A binder to the bacterial enzyme 4-hydroxy-4-methyl-2-oxoglutarate aldolase faces a chemically mixed site. Its strands and loops set acidic side chains and a few arginines among leucine, valine and proline. Covering nonpolar groups is generally favorable, but taking water away from charged ones has a cost that new interactions must repay.

The target sequence is: MEARTTDLSDLYPEGEALPMVFKSFGGRARFAGRVRTLRVFEDNALVRKVLEEEGAGQVLFVDGGGSLRTALLGGNLARLAWEKGWAGVVVHGAVRDTEELREVPIGLLALAATPKKSAKEGKGEVDVPLKVLGVEVLPGSFLLADEDGLLLLPEPPSGVRSGG

The starting design, a 76-residue minibinder, is: MKKLKDLTEEDLRKLAEKIIEELRKEGVPENKVAKSAYKKLMRYLYANYHGDPNYYKYAVKSGDEFYKIVKEILAQ

The predicted pose of the binder on its target:
Amino acid sequence: MEARTTDLSDLYPEGEALPMVFKSFGGRARFAGRVRTLRVFEDNALVRKVLEEEGAGQVLFVDGGGSLRTALLGGNLARLAWEKGWAGVVVHGAVRDTEELREVPIGLLALAATPKKSAKEGKGEVDVPLKVLGVEVLPGSFLLADEDGLLLLPEPPSGVRSGG
Amino acid sequence: MKKLKDLTEEDLRKLAEKIIEELRKEGVPENKVAKSAYKKLMRYLYANYHGDPNYYKYAVKSGDEFYKIVKEILAQ
């Protein structure tokens, strides 16, 4: 039986939550893992660079500043994330190739879809503390996502494994 | 200043005691002290060690150890 963010939020009142303002584009609506963070703005070279590392069941949280002008992740990067063992990618921003994304069996969350691709100049910061919708997203935190939102804990709760 | 990988349990315990004292002086409710201390540690590690090529690996390790230490202190 899979743990739900609502039940875990009751059990772990110290948890912080992000409301489900994200749309689910991937093949899994529910996923969990330790967080890697990334801050970028309309440039996805670092998204590729980090996703090329071993995912090890982690979740990449990409703060794109909420920009919907260009996509930070498309079908190729989504398949890369799956191939490298990432449990999911959360994009505070936009994605593209939505038909391809649906076929990838990991968590893929974003604010919206847009057809334009991002620049690849390599600007951004890796593993930086983020602040998204007033909530801190710290690298190394444990993130759980389901239809009710995202829950962030300092450590994995009992009985919850990384992955989808 | 020690390298991030060389932080010991005693180093983390000293930090935990200092941070808990600071949070209590700031009036942080007791049931929120552990989370607040963890956040303070992780921001401290970033500010001082983000240039380490293995930052994430060692920051996660230190954060986990620190959180356990904080819970031990608060349970006393």

All structures here are computed rather than measured, as is every verdict on whether a mutation helps, harms or leaves binding alone. The binder meets the target with helices 2 and 3. Each design is made from the incumbent, the best so far, and compared with it.

## Design 1: Y67P

Y67P makes the binder far less likely to bind, by the model. Y67, in helix 3, rests against target P154 and E155, and the variant has no reliable placement. Proline lacks the backbone NH that a helix needs, so it probably disturbs the helix as well as removing the ring.

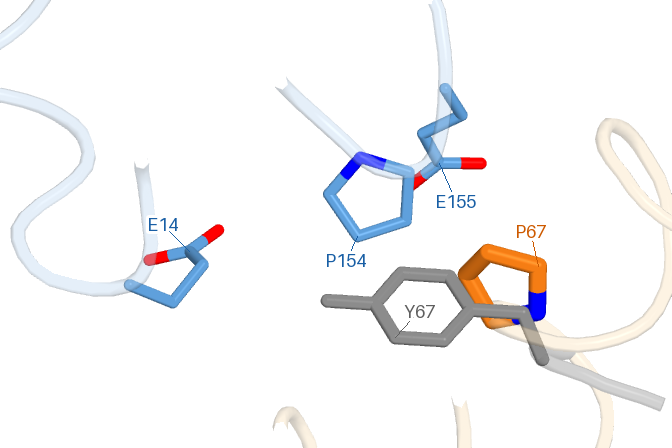
Y67P laid onto the incumbent's pose near target E14, P154 and E155, with the old side chain gray, the new one orange and target residues blue. Here and below, any dashes link polar atoms that lie close in one sampled model; a bond that most other predictions lack is treated as absent in the text.

## Design 2: R43E

With R43E, predicted binding becomes much less likely. R43, in helix 2, forms a salt bridge with target E136. The variant cannot be placed with confidence, but exchanging that attraction for repulsion between two acids is a plausible cause.

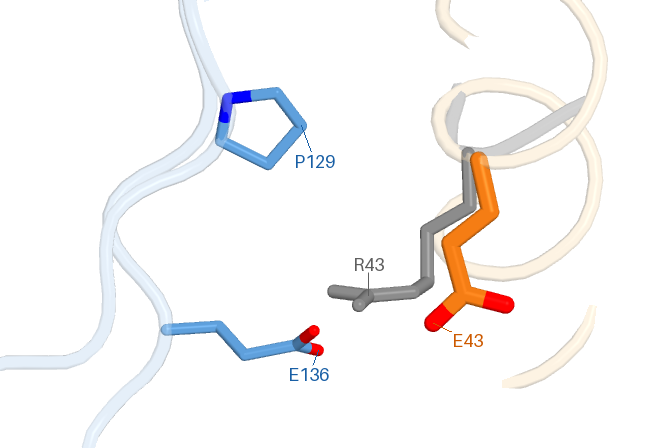
R43E laid onto the incumbent's pose, beside target P129 and E136.

## Design 3: D52E

D52E is more likely to bind, by the model, and becomes the incumbent. Neither acid at this loop position keeps a steady hold on the target, so the contacts do not explain the gain.

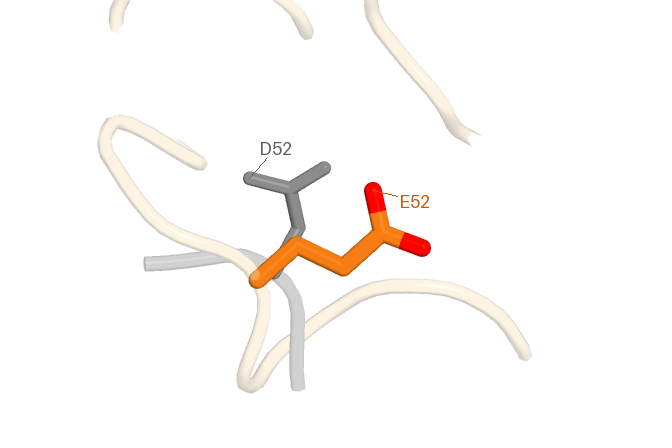
D52E, with no target residue close enough to draw.

## Design 4: Y38Q/Y56W

The model rates Y38Q/Y56W far less likely to bind. Y38, in helix 2, covers target L138 and P154. Y56, in helix 3, nestles among target V35, R36, D127, P139 and G140, hydrogen bonding to the target's Q58 and V35 backbone. No dependable pose emerges for the variant. Glutamine offers less nonpolar surface and tryptophan lacks the hydroxyl, so either mutation could be responsible.

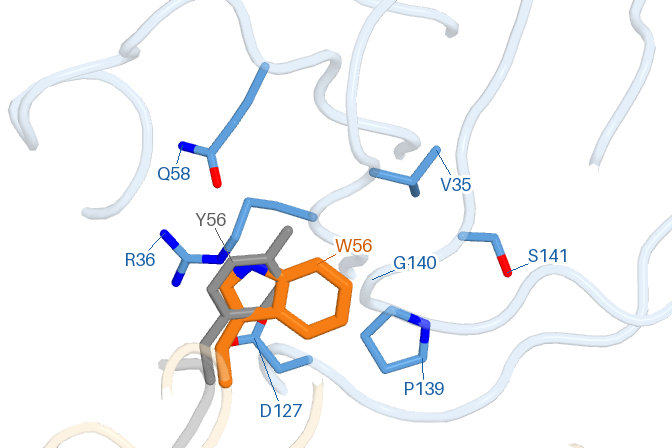
Y56W laid onto the incumbent's pose, among target V35, R36, Q58, D127 and P139.

## Design 5: Y38W

Y38W makes binding far more likely in the model. Tryptophan keeps the contacts with target L138 and P154 and extends to G140 and S141. Its broader ring seems to cover this uncharged patch well enough to outweigh losses elsewhere: binder M42 leaves target L138, and binder Y46 leaves target E125 and D127. The incumbent now carries Y38W/D52E.

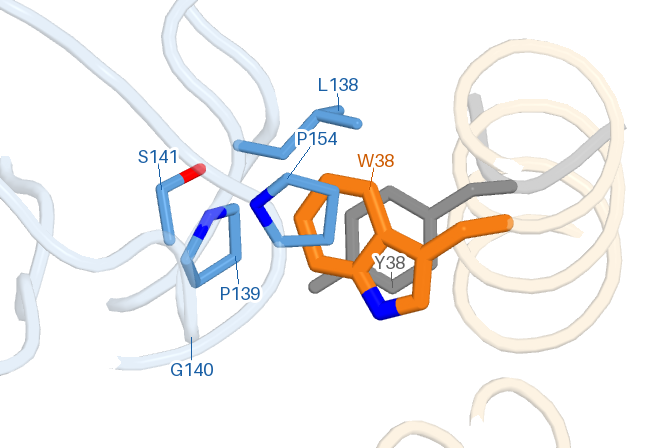
Y38W beside target L138, G140, S141 and P154.

## Design 6: D64M

D64M is much less likely to bind, by the model. The salt bridge from D64, in helix 3, to target R34 gives way to simple packing. The cost could come from losing the charge pair or from putting a longer, nonpolar chain against arginine.

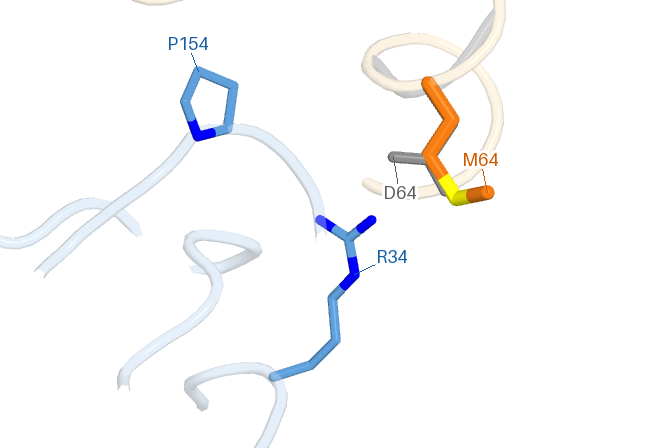
D64M beside target R34 and P154.

## Design 7: W38Y/K39Q

W38Y/K39Q lowers the predicted likelihood of binding. Tyrosine gives up target G140 and S141. Next door in helix 2, glutamine replaces the salt bridges to target E16 and E136 with a hydrogen bond to E16. Contacts gained by binder K35, M42 and Y46 do not compensate. Design 5 suggests that losing tryptophan is enough to explain the decline.

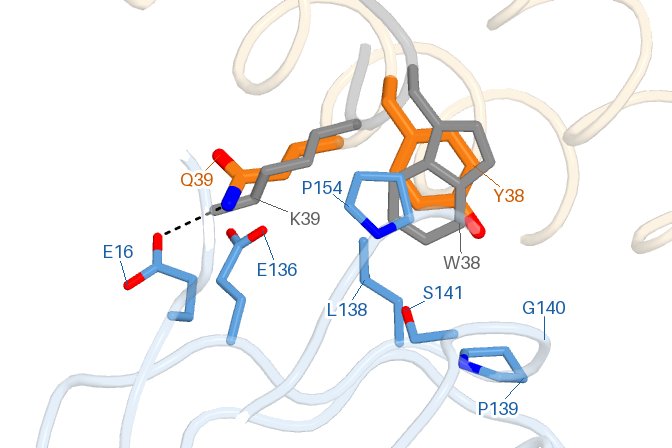
W38Y/K39Q near target E16, E136, L138, G140 and S141.

## Design 8: Y67A

After Y67A, the model finds binding far less likely. Tyrosine lies against target P154 and E155, whereas alanine only grazes E155. Because alanine suits a helix, lost packing is the likelier cause here.

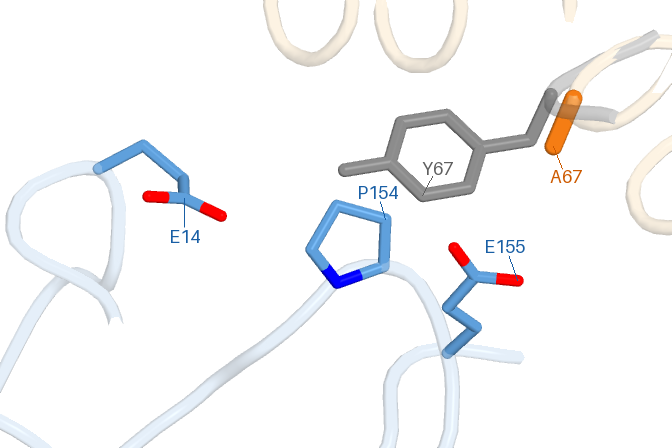
Y67A near target E14, P154 and E155.

## Design 9: V70A

V70A is about as likely to bind as the incumbent, by the model, and is not kept. Neither side chain at this helix 3 position steadily meets the target. Binder W38 loses its contact with target G140 at no evident cost.

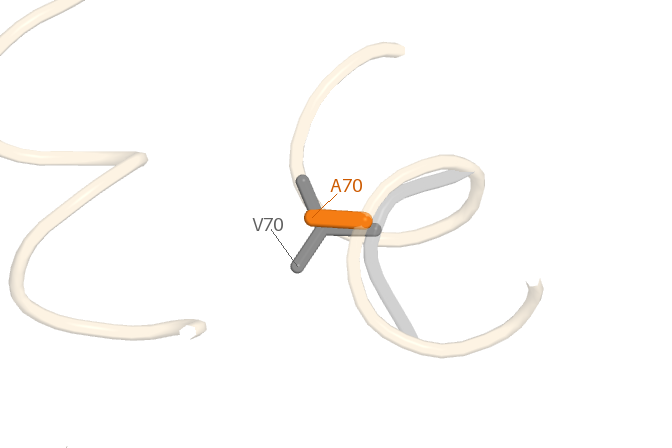
V70A, with no target residue near enough to show.

## Design 10: V60R

The model judges V60R much less likely to bind. V60, in helix 3, only brushes target R34 and G140. Arginine gains a hydrogen bond to target Q58 but brings its positive charge against target R34, while binder Y56 loses its packing against target V35. Repulsion and crowding may both contribute.

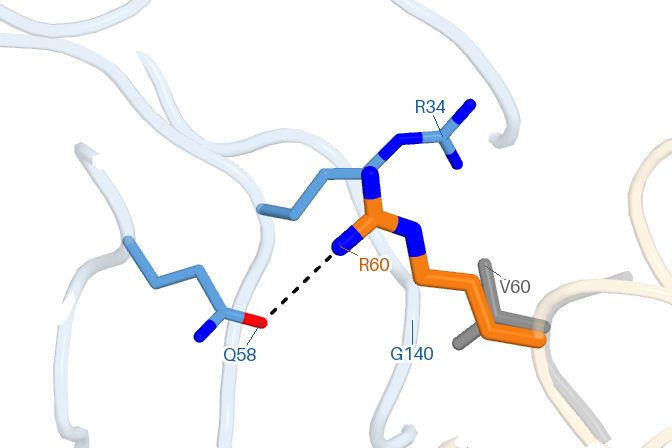
V60R beside target R34, Q58 and G140.

## Design 11: Y56A/V60K

Y56A/V60K leaves the binder far less likely to bind in the model, with no trustworthy pose. Alanine removes the ring and hydroxyl that engage target V35, Q58 and their neighbors, and lysine could repel target R34. The two effects cannot be separated.

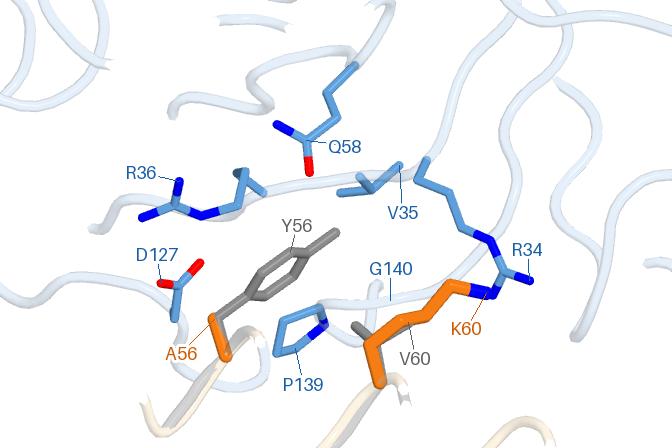
Y56A/V60K laid onto the incumbent's pose, near target R34, V35, R36 and Q58.

## Design 12: K35N/Y67I

With K35N/Y67I, predicted binding is about as likely as before, and the incumbent stays. K35, in helix 2, touches target E14 and E16; asparagine hydrogen bonds to the E14 backbone and reaches target P154. Isoleucine retains target E155 but not P154, and binder K39 loses its bridge to target E136. Gains and losses may cancel, or each may be small.

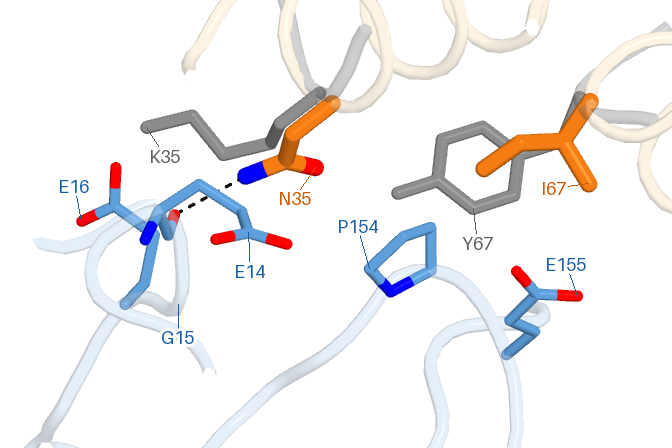
K35N/Y67I near target E14, E16, P154 and E155.

## Design 13: K71D

K71D is less likely to bind, by the model. K71, in helix 3, forms a salt bridge with target E155. Aspartate puts a negative charge beside that same glutamate, which probably accounts for the decline.

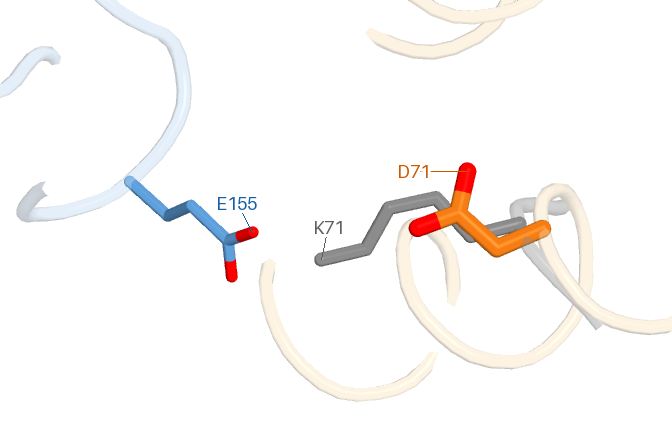
K71D beside target E155.

## Design 14: D64A

D64A leaves the computed likelihood of binding essentially unchanged and is not adopted. The salt bridge to target R34 disappears, and alanine makes no lasting contact in its place. The bridge thus looks dispensable, and the penalty for D64M more likely comes from methionine itself.

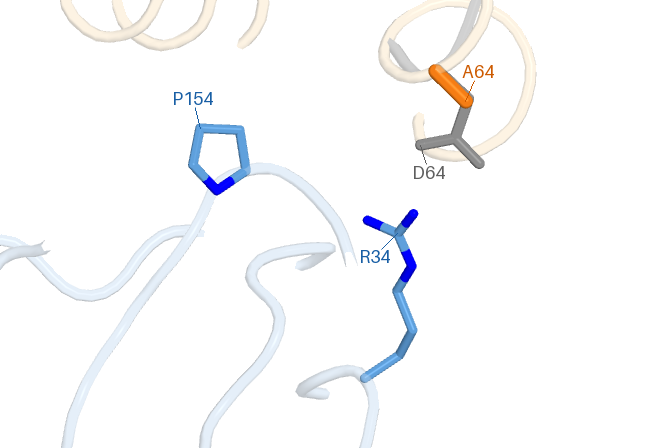
D64A near target R34 and P154.

## Design 15: K39N/R43Y

K39N/R43Y is more likely to bind, by the model, and both mutations join the incumbent. Asparagine still touches target L138, but the salt bridges from these positions to target E16 and E136 are gone. Tyrosine hydrogen bonds to target E136 and lies across it, P129 and L138. A ring with a polar tip plausibly suits an acid flanked by nonpolar residues, although this pair alone cannot assign the credit.

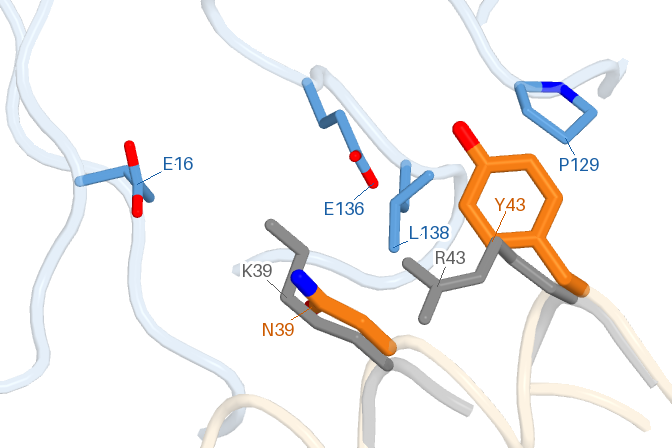
K39N/R43Y beside target E16, P129, E136 and L138.

## Design 16: N39K

N39K makes binding neither more nor less likely in the model, so N39 stays. Lysine restores the bridges to target E16 and E136, while binder K35 shifts from target P154 to E16 and binder W38 loses target G140. Since either residue serves at position 39, the preceding gain probably belongs to R43Y.

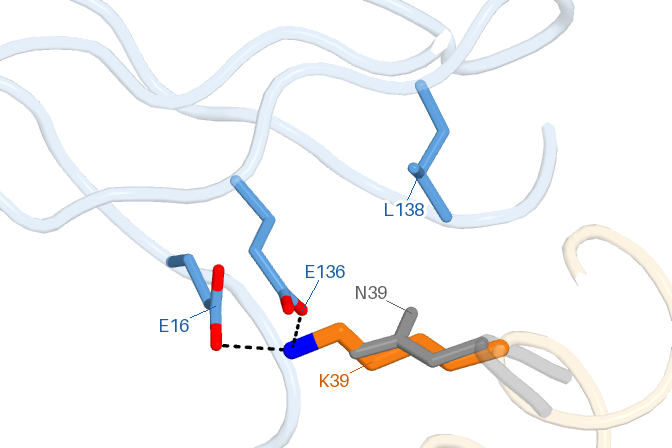
N39K beside target E16, E136 and L138.

## Design 17: Y67L

The model finds Y67L about equally likely to bind, and tyrosine is retained. Leucine reaches target P154 and E155 just as the ring does. Together with the proline, alanine and isoleucine variants, this suggests a need for nonpolar bulk, aromatic or not.

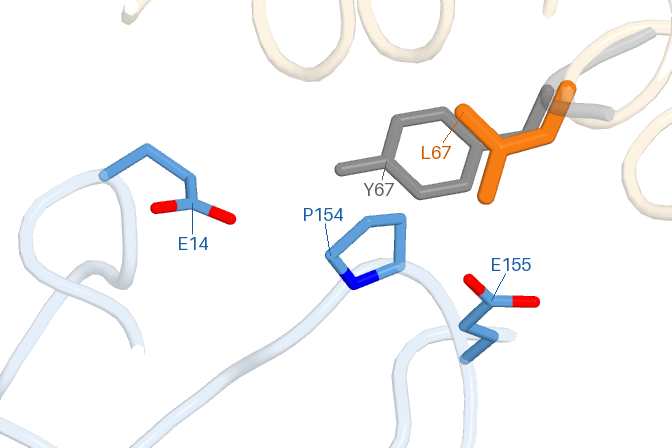
Y67L near target E14, P154 and E155.

## Design 18: K35I

K35I makes predicted binding less likely and is set aside. Both side chains touch target E14 and P154, and binder K32 gains a contact with E14, so the contacts offer no clear explanation. A polar residue, whether lysine or asparagine, may better suit these acidic surroundings.

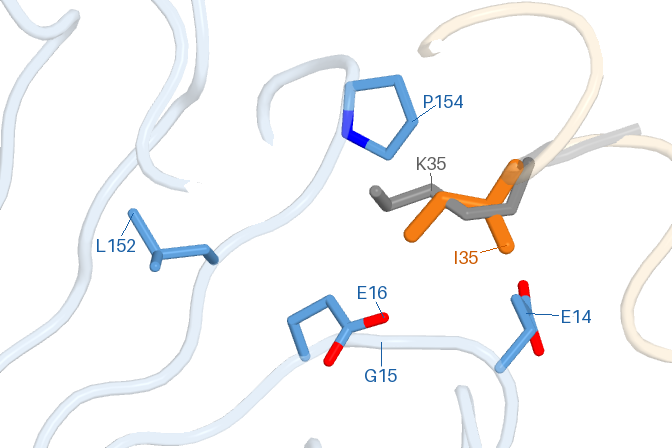
K35I near target E14, E16, L152 and P154.

## What the target wants

The best design overall carries Y38W/K39N/R43Y/D52E. By the model, it is far more likely to bind than the start, and its interface is predicted with confidence.

Its sequence is: MKKLKDLTEEDLRKLAEKIIEELRKEGVPENKVAKSAWNKLMYYLYANYHGEPNYYKYAVKSGDEFYKIVKEILAQ

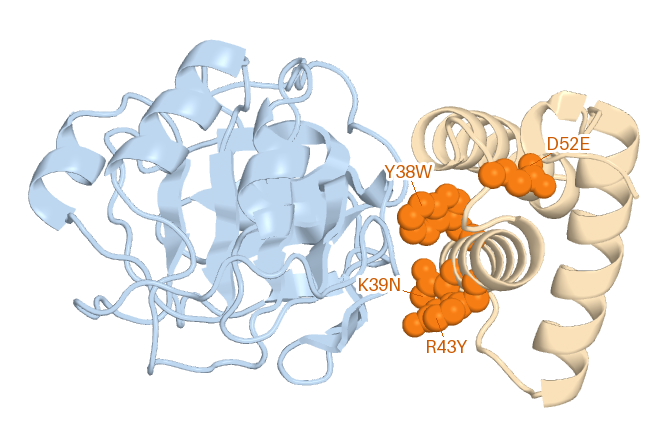
The final complex, with the target pale blue, the binder pale orange and side chains that differ from the start as orange spheres.

The predictions favor broad rings on helix 2: tryptophan at binder position 38 over target L138 and P154, and tyrosine at 43 across target P129, E136 and L138. On helix 3, they favor a bulky residue such as tyrosine or leucine at 67 and lysine at 71 opposite target E155. Binder Y56 appears central, with close packing and a hydrogen bond to the target's V35 backbone, though it is never mutated alone. A polar residue seems preferable at binder position 35, and glutamate at 52 helps for reasons the contacts leave open.

Salt bridges from binder positions 39 and 64 appear optional, but like charges fare poorly in the model. It disfavors an acid at binder position 43 or 71 and arginine at 60, as well as methionine at 64, isoleucine at 35, and alanine or proline at 67.